Designing a nanobody against a TfoX N-terminal domain

Target, a TfoX N-terminal domain-containing protein from Flavobacteriales: MPFDTVLAERIRNSLQAFPGPIRNDMSEKRMFGGLAFLLRGKMTVGVIGKEMVVRIVGEKMEGILGMEGVRPMDFNKKPMKEFVFVSSEAMEHEEELSGWISLGIEHARRTLNL

Starting nanobody: QVQLVESGGGLVQAGGSLRLSCAASGRISSRYSIGWFRQAQGKEREFVATIYLSRGWKYYTNSVKGRFTISRDDATNTVYLQMNSLKPEDTAIYYCAAAPGFRFLFSRSSSGADYWGQGTQVTVSS

Co-folded model of the target and the binder:
């Protein structure tokens, strides 16, 4: 498996506490190297290896990248805007995990004008 | 059962300083954030600053960056907001709130807070 299925299940379980419109519109898609969680087709969070990928609204990126356990997502040494990797240590607690998921959902909701 | 109590508000001249305190009457889990919010007369309550107790992550709204500093004293279970270079537009009732996780970093509203203080008035005269 190119992604941690335990982390994926943690995300599924955390999503059960989110409002019905959000929860009911979430889908999963296997992608290169991982699993993506999509809100009406827009990526929110994903799992690659044992790390979570989170899509962050641009205005929050500078503050988020200053957090320990967070690093920018690169593709062929090119920074991918509005994406970060979150280490397992930075989401050890369930309230941390739900916070990261909320940030990814915020990005998708803004993209969808919700 | 936790109660939050703000103190340290008052009247100050523009350019002056105040230090607000948010004291908890009971134990608040380190998995909580403490946030400061303010509400000026006739306006909606707005986010000011937060600290996530577990990791010390801090965030400030843009209008207070460089002027306000949030900190905590674990020994006294108290969070402080040091407010320097105060301006008349900082005049408001200041509230502290507590919410699980780092919710205040990603929330524009104060919804989801488990605990609120009653507020302390800050008035900055010109």
């Amino acid at each position: 498996m190119p992604f941690d299925t335990v982390l994926a299940e943690r995300i599924r379980n955390s999503l059960q506490a989110f409002p019905g419109p959000i929860r009911n519109d979430m889908s999963e898609k296997r992608m290169f190297g991982g699993l993506a969680f999509l809100l009406r087709g827009k990526m929110t969070v994903g799992v690659i290896g044992k790390e979570m990928v989170v899509r962050i609204v641009g205005e929050k990126m500078e503050g988020i990248l200053g957090m320990e356990g967070v690093r920018p997502m690169d593709f062929n040494k090119k920074p991918m805007k509005e994406f970060v990797f979150v280490s397992s240590e930075a989401m050890e607690h369930e309230e941390e995990l739900s916070g990261w998921i909320s940030l990814g959902i915020e990005h998708a909701r803004r993209t969808l004008n919700l | 059962q936790v109660q939050l109590v703000e103190s340290g508000g008052g009247l100050v001249q523009a350019g002056g300083s105040l230090r607000l305190s948010c004291a908890a009457s009971g134990r608040i889990s380190s998995r909580y954030s403490i946030g400061w919010f303010r509400q000026a007369q006739g306006k909606e309550r707005e986010f000011v600053a937060t600290i996530y107790l577990s990791r010390g992550w801090k965030y400030y709204t843009n209008s207070v960056k460089g002027r306000f500093t949030i900190s905590r004293d674990d020994a006294t279970n108290t969070v402080y907001l040091q407010m320097n270079s105060l301006k008349p537009e900082d005049t408001a009732i200041y509230y502290c709130a507590a919410a699980p996780g780092f919710r205040f970093l990603f929330s524009r509203s104060s919804s989801g807070a488990d605990y609120w203080g009653q507020g302390t008035q800050v008035t900055v005269s010109s």

The site is a mostly helical, glutamate-rich surface formed by target residues in the stretches Glu59 to Glu68 and Glu89 to Glu106. Numbering is sequential along each chain and follows no antibody scheme. All structures and binding outcomes here come from prediction, with nothing measured. Each mutant makes one swap in the nanobody and is compared with the parent sequence, meaning the best design so far.

Q: What does Phe102Ser do in CDR3?

A: Predicted binding is much weaker. The phenylalanine ring rests against target Glu96, Gly99, Trp100 and Leu103, and the mutant cannot be placed reliably. Small, polar serine probably leaves this largely nonpolar patch uncovered.

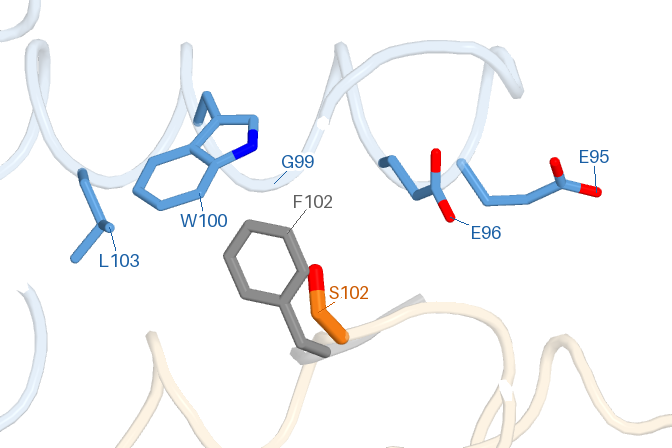
Phe102Ser near target Glu96, Gly99, Trp100 and Leu103, with the old side chain gray, the new one orange and target residues blue. The close-ups each come from a single predicted structure, whose polar contacts are dashed; the text goes by what most predictions agree on, which may be fewer bonds.

Q: How does Trp57Arg fare in CDR2?

A: The predicted effect is negative. Tryptophan lies against target Met67, Ala90 and Trp100, whereas arginine yields no trustworthy model of the complex. A flexible, charged chain seems a poor partner for these hydrophobic residues.

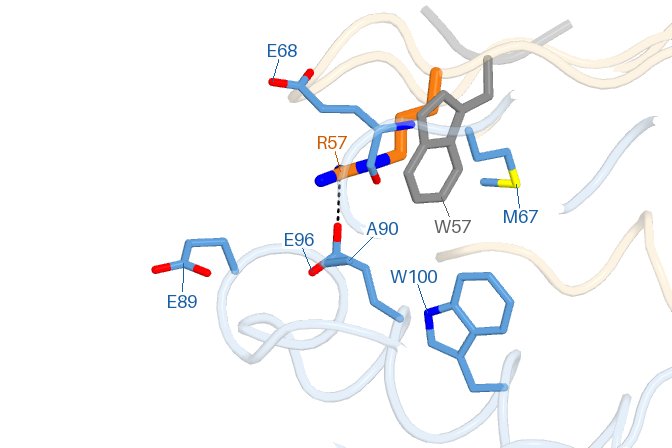
Trp57Arg beside target Met67, Ala90 and Trp100.

Q: What follows from Arg31Ala in CDR1?

A: Predicted binding weakens. Arginine hydrogen-bonds to target His93 and forms a salt bridge with Glu95. A methyl group can do neither, which may be why the mutant's placement is uncertain.

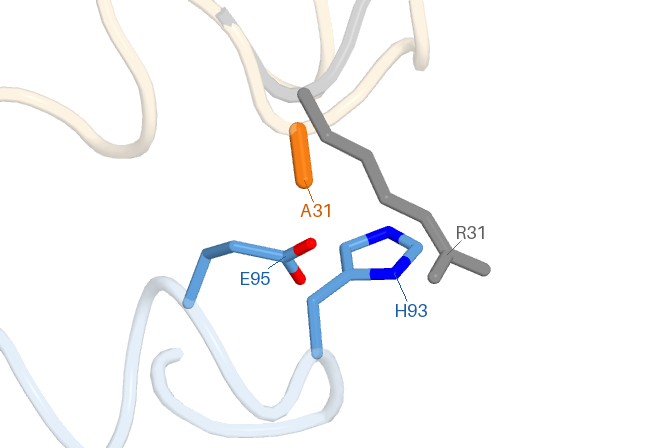
Arg31Ala beside target His93 and Glu95.

Q: What happens with Ser54Ile in CDR2?

A: Predicted binding is about the same. Serine only grazes target His93 and Glu96. Isoleucine settles against His93, and nanobody Phe106 gains contact with target Lys60, but neither brings a clear benefit. The parent sequence stays.

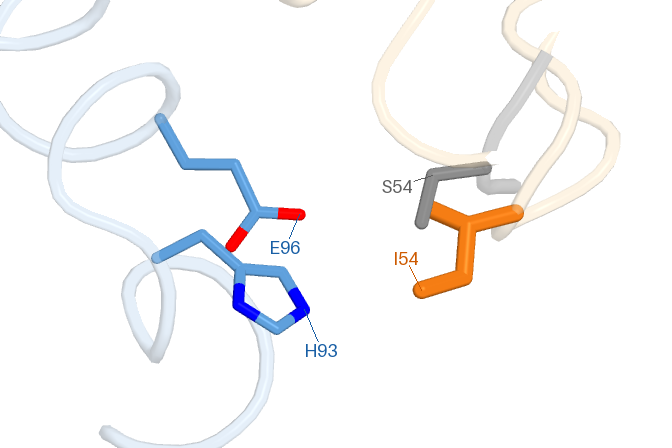
Ser54Ile beside target His93 and Glu96.

Q: What about Tyr52Thr, also in CDR2?

A: The predicted effect is strongly negative. Tyrosine leans on target Glu96 and hydrogen-bonds to it, while the mutant has no dependable binding position. Threonine also carries a hydroxyl, but is probably too short to deliver it.

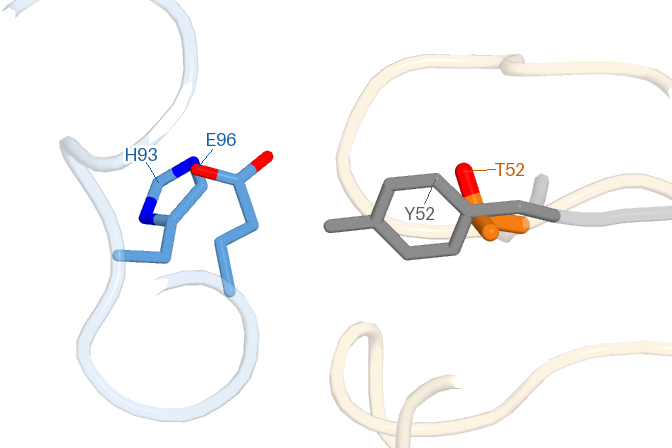
Tyr52Thr beside target His93 and Glu96.

Q: How does Gly101Arg affect CDR3?

A: It makes predicted binding far weaker. Glycine just brushes target Glu95, and with arginine the model finds no convincing arrangement. Despite the acidic neighbour, there may be no room for a large side chain, or the loop may need glycine's flexibility.

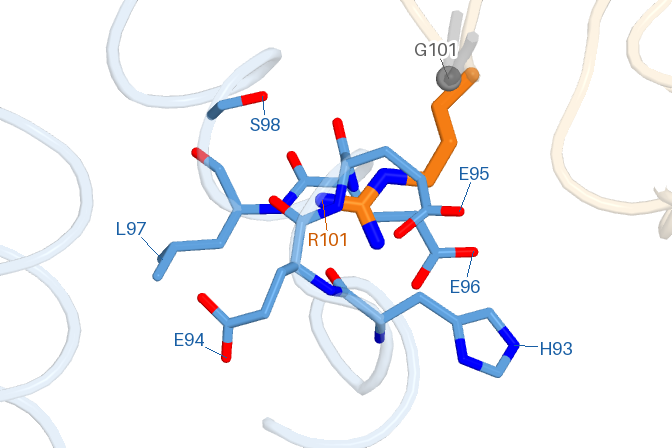
Gly101Arg laid onto the earlier design's pose, near target Glu95, Glu96 and Ser98.

Q: What does Phe102Tyr do?

A: Predicted binding is weaker. The contacts phenylalanine makes around target Gly99, Trp100 and Leu103 give way to an uncertain placement. The only addition is a hydroxyl, so the patch may tolerate little extra polarity or length.

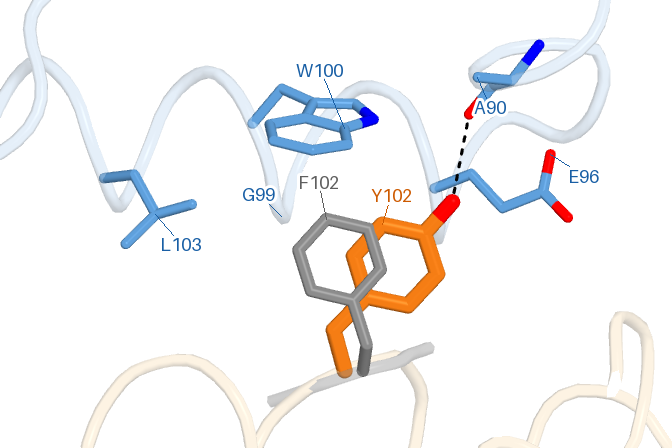
Phe102Tyr beside target Ala90, Glu96, Gly99, Trp100 and Leu103.

Q: How does Trp57Lys compare?

A: Its predicted effect is negative, and no reliable complex emerges. Like arginine, lysine presumably cannot replace the broad ring that covers target Met67, Ala90 and Trp100.

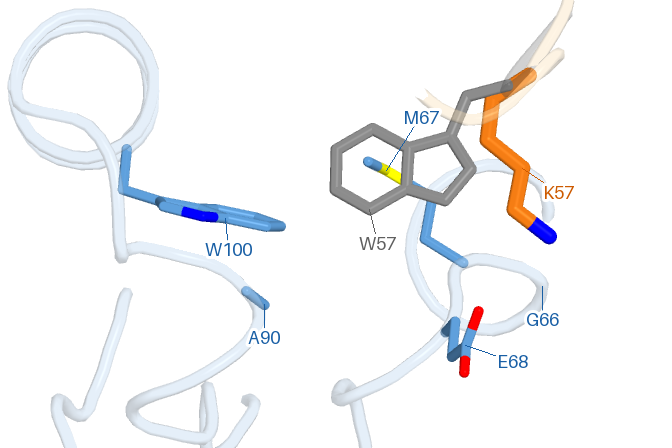
Trp57Lys beside target Met67, Ala90 and Trp100.

Q: What comes of Phe106Val in CDR3?

A: Predicted binding is much stronger. Valine keeps the backbone hydrogen bond to target Lys60 and the contacts with Ser102 and Leu103, giving up Gly99. Nanobody Leu105 gains a backbone hydrogen bond to target Lys60, while nanobody Tyr59 meets that lysine and hydrogen-bonds to the backbone of target Glu59. The smaller side chain may let its neighbours sit closer. This mutant becomes the parent sequence.

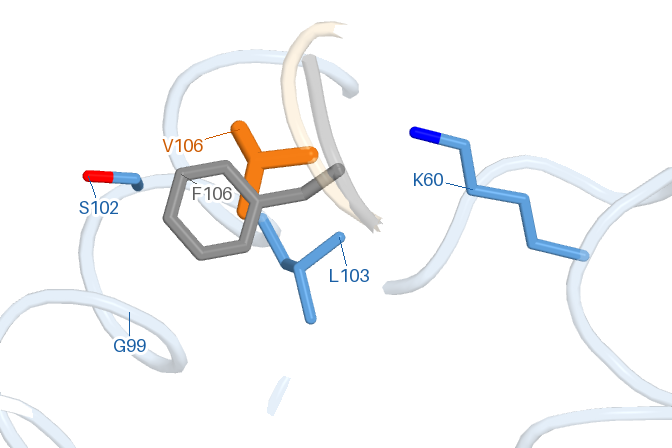
Phe106Val beside target Lys60, Gly99, Ser102 and Leu103.

Q: What does Ser54Arg do in this background?

A: The predicted effect is positive. Where serine hardly engages, arginine lies against target His93 and forms a salt bridge with Glu95, to which nanobody Tyr52 now hydrogen-bonds. In exchange, nanobody Arg31 loses that salt bridge and its His93 contact, and nanobody Arg108 leaves target Lys60. Since isoleucine earlier reached His93 without benefit, charge is the likelier advantage. The swap joins the parent sequence.

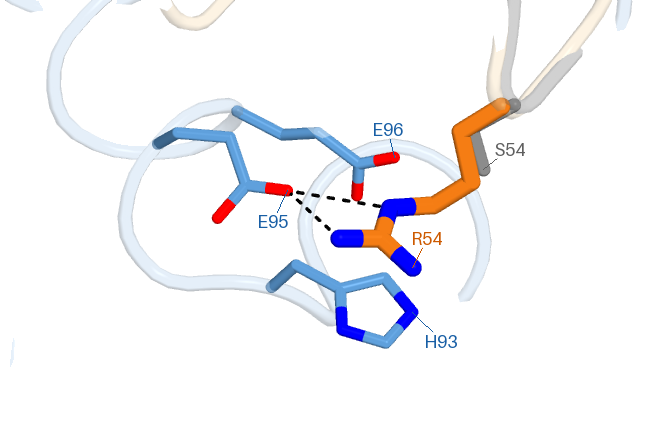
Ser54Arg beside target His93, Glu95 and Glu96.

Q: How does Phe102His fare?

A: Predicted binding falls sharply. Histidine still meets target Glu96, Gly99 and Trp100 but loses Leu103. Nanobody Tyr52 and Arg54 let go of target Glu95, with Arg54 turning to Glu92 and His93. A smaller, more polar ring appears to suit this patch poorly.

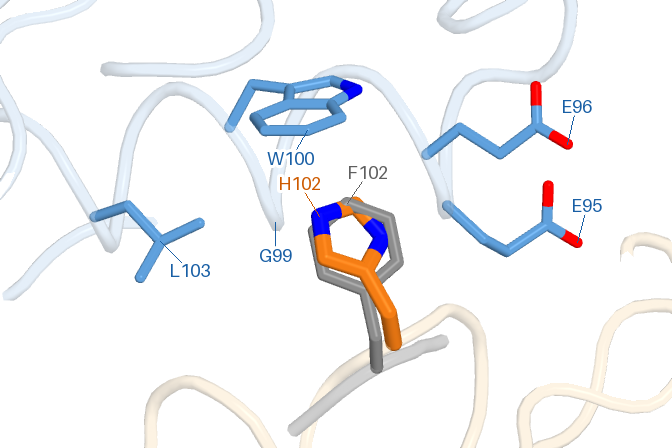
Phe102His beside target Glu96, Gly99, Trp100 and Leu103.

Q: What happens with Arg55Ser in CDR2?

A: The predicted effect is large and negative. Arginine forms a salt bridge with target Glu96 and hydrogen-bonds to the Glu89 backbone, whereas serine holds no lasting contact. Nanobody Trp57 also loses target Ala90, and Tyr52 and Arg54 lose target Glu95, although Arg31 regains it. Serine may be too small to support the surrounding loop.

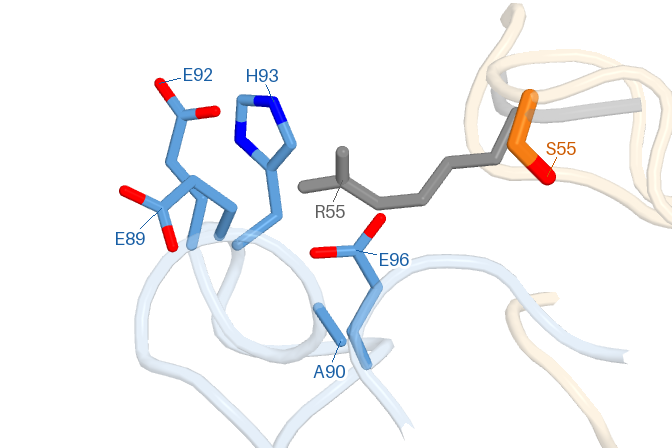
Arg55Ser beside target Glu89, Ala90 and Glu96.

Q: And Arg55Leu?

A: Predicted binding is stronger. Leucine also gives up arginine's bonds and only skims target Glu89, Ala90 and Glu96. Nanobody Arg54 takes over the hydrogen bond to the Glu89 backbone, and Arg31 replaces it in the salt bridge with target Glu95. Nanobody Tyr52 loses target Glu95, and Val106 loses target Ser102. Together with the serine result, this suggests that position 55 needs bulk more than charge, though leucine's own contacts do not explain the gain. The parent sequence takes this swap too.

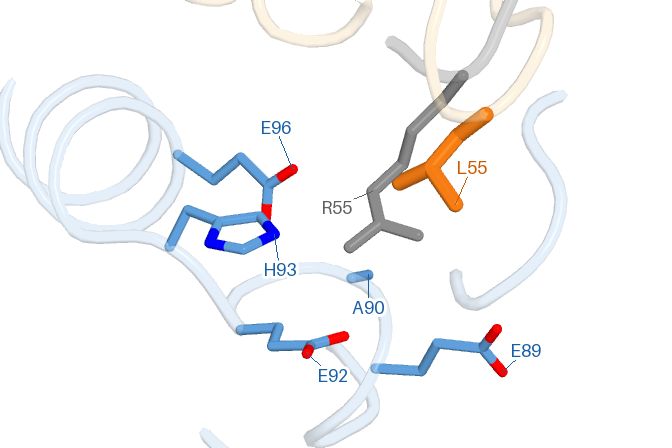
Arg55Leu beside target Glu89, Ala90 and Glu96.

Q: What does Trp57Phe do?

A: It weakens predicted binding. In the parent sequence, tryptophan covers target Met67, Ala90 and Trp100 and hydrogen-bonds to the Glu68 backbone. Phenylalanine keeps only Met67 of these and shifts toward Gly63 and Ile64, while nanobody Leu105 loses target Met67. With all three replacements faring worse, the indole's breadth and its hydrogen-bonding nitrogen both seem useful.

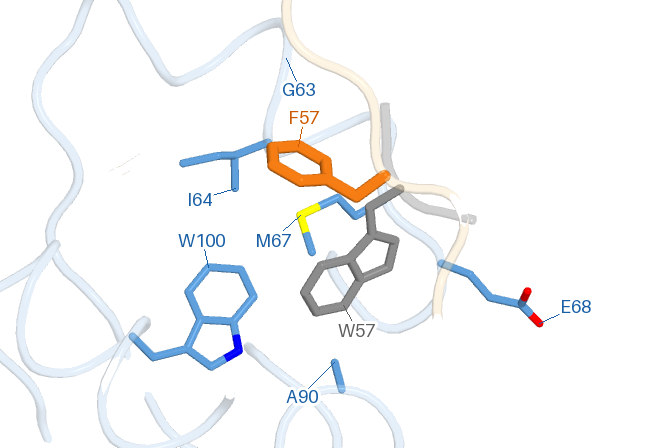
Trp57Phe beside target Gly63, Ile64, Met67, Glu68, Ala90 and Trp100.

Q: What follows from Tyr59Arg in CDR2?

A: Predicted binding is far weaker. Tyrosine rests on target Lys60 and Gly63, but arginine makes only glancing contact with Gly63. Nanobody Leu105 loses its hydrogen bond to target Lys60 and its contacts with Ile64 and Leu103. A positive charge beside that lysine may unsettle this side of the interface.

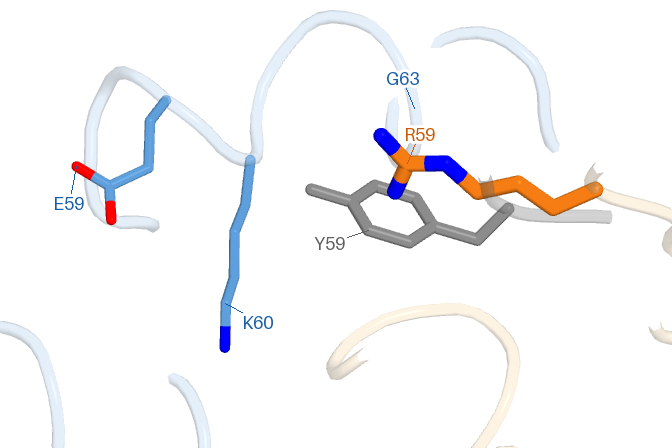
Tyr59Arg beside target Glu59, Lys60 and Gly63.

Q: How does Leu105Trp affect CDR3?

A: The predicted effect is neutral. Tryptophan retains the backbone hydrogen bond to target Lys60 and the Met67 contact, but drops Ile64 and Leu103. Nanobody Phe102 gains target Met67, while Tyr59 loses target Lys60. The changes seem to cancel, and leucine stays.

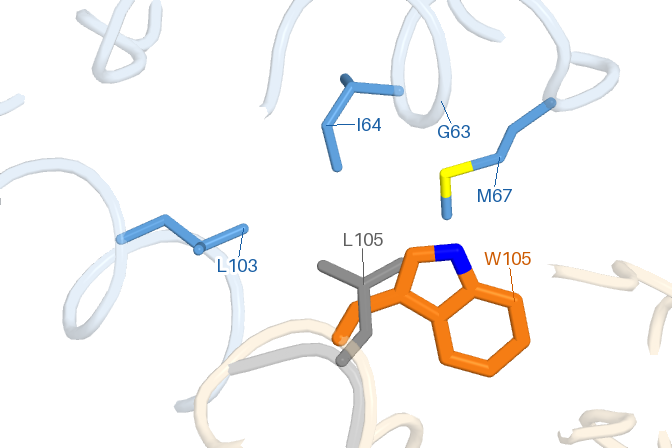
Leu105Trp beside target Ile64, Met67 and Leu103.

Q: What does Phe102Tyr do in the current parent sequence?

A: Once again, predicted binding is weaker. This time tyrosine keeps the contacts with target Glu96, Gly99 and Trp100 and adds a hydrogen bond to the Ala90 backbone. The contacts do not account for the decline, but burying a hydroxyl may cost more than its bond repays.

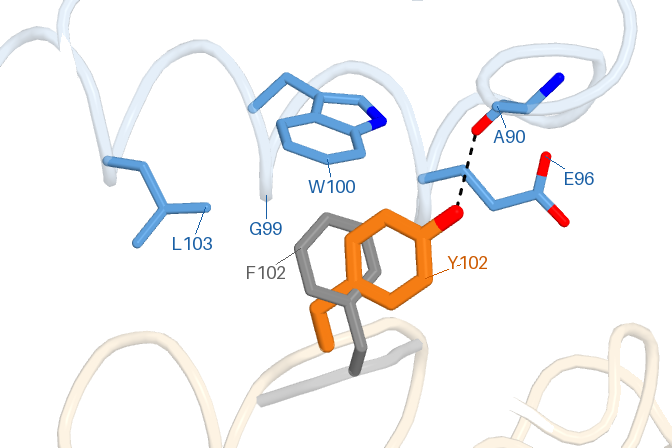
Phe102Tyr beside target Ala90, Glu96, Gly99 and Trp100.

Q: What comes of Arg31Lys?

A: The predicted effect is negative. Lysine touches target His93 and forms a salt bridge with Glu95, just as arginine does, so the contacts leave the result unexplained. Arginine's flat guanidinium group may simply fit these residues better.

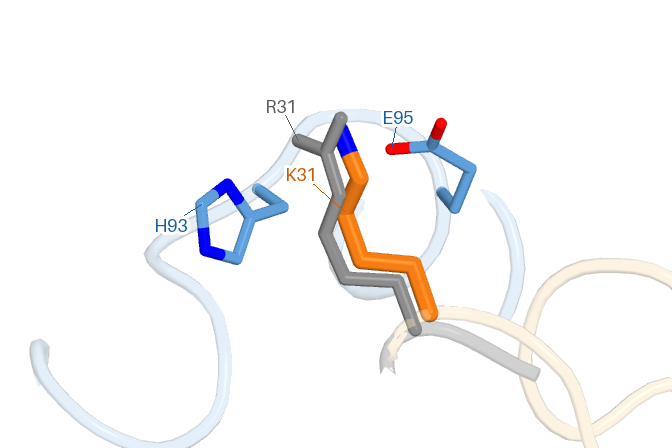
Arg31Lys beside target His93 and Glu95.

The best design overall is Ser54Arg/Arg55Leu/Phe106Val, with a confidently modelled interface and much stronger predicted binding than the start.

Its sequence: QVQLVESGGGLVQAGGSLRLSCAASGRISSRYSIGWFRQAQGKEREFVATIYLRLGWKYYTNSVKGRFTISRDDATNTVYLQMNSLKPEDTAIYYCAAAPGFRFLVSRSSSGADYWGQGTQVTVSS

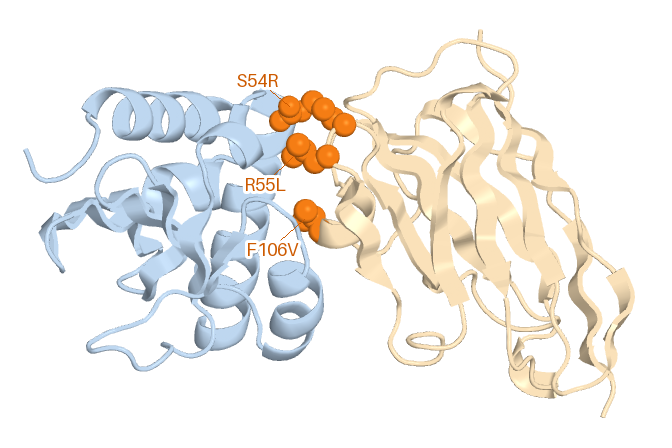
The final complex, with the target pale blue, the nanobody pale orange and the side chains that differ from the start as orange spheres.

For this target, the predictions favor a hydrophobic, aromatic centre on the nanobody. Phe102 covers target Glu96, Gly99 and Trp100, while Trp57 spans target Met67, Ala90 and Trp100 and bonds to the Glu68 backbone.

Along the acidic edge, they favor arginine at nanobody positions 31 and 54. In the final model, Arg31 pairs with target Glu95, and Arg54 with target Glu92 and Glu96. Nanobody Tyr52 supplies a hydrogen bond to that same Glu96, and position 55 does best with leucine.

Around target Lys60, they favor Tyr59, a compact valine at nanobody position 106, and leucine or tryptophan at 105, with the last two positions bonding to the lysine through their backbones. Framework Lys65 also pairs with target Glu62, though no mutant tests it.

The predictions disfavor polar replacements for nanobody Phe102, charged or smaller side chains at 57, threonine at 52, serine at 55, and alanine or lysine at 31. They also disfavor arginine at 59 and 101, so even on this acidic surface, positive charge is predicted to help only in particular places.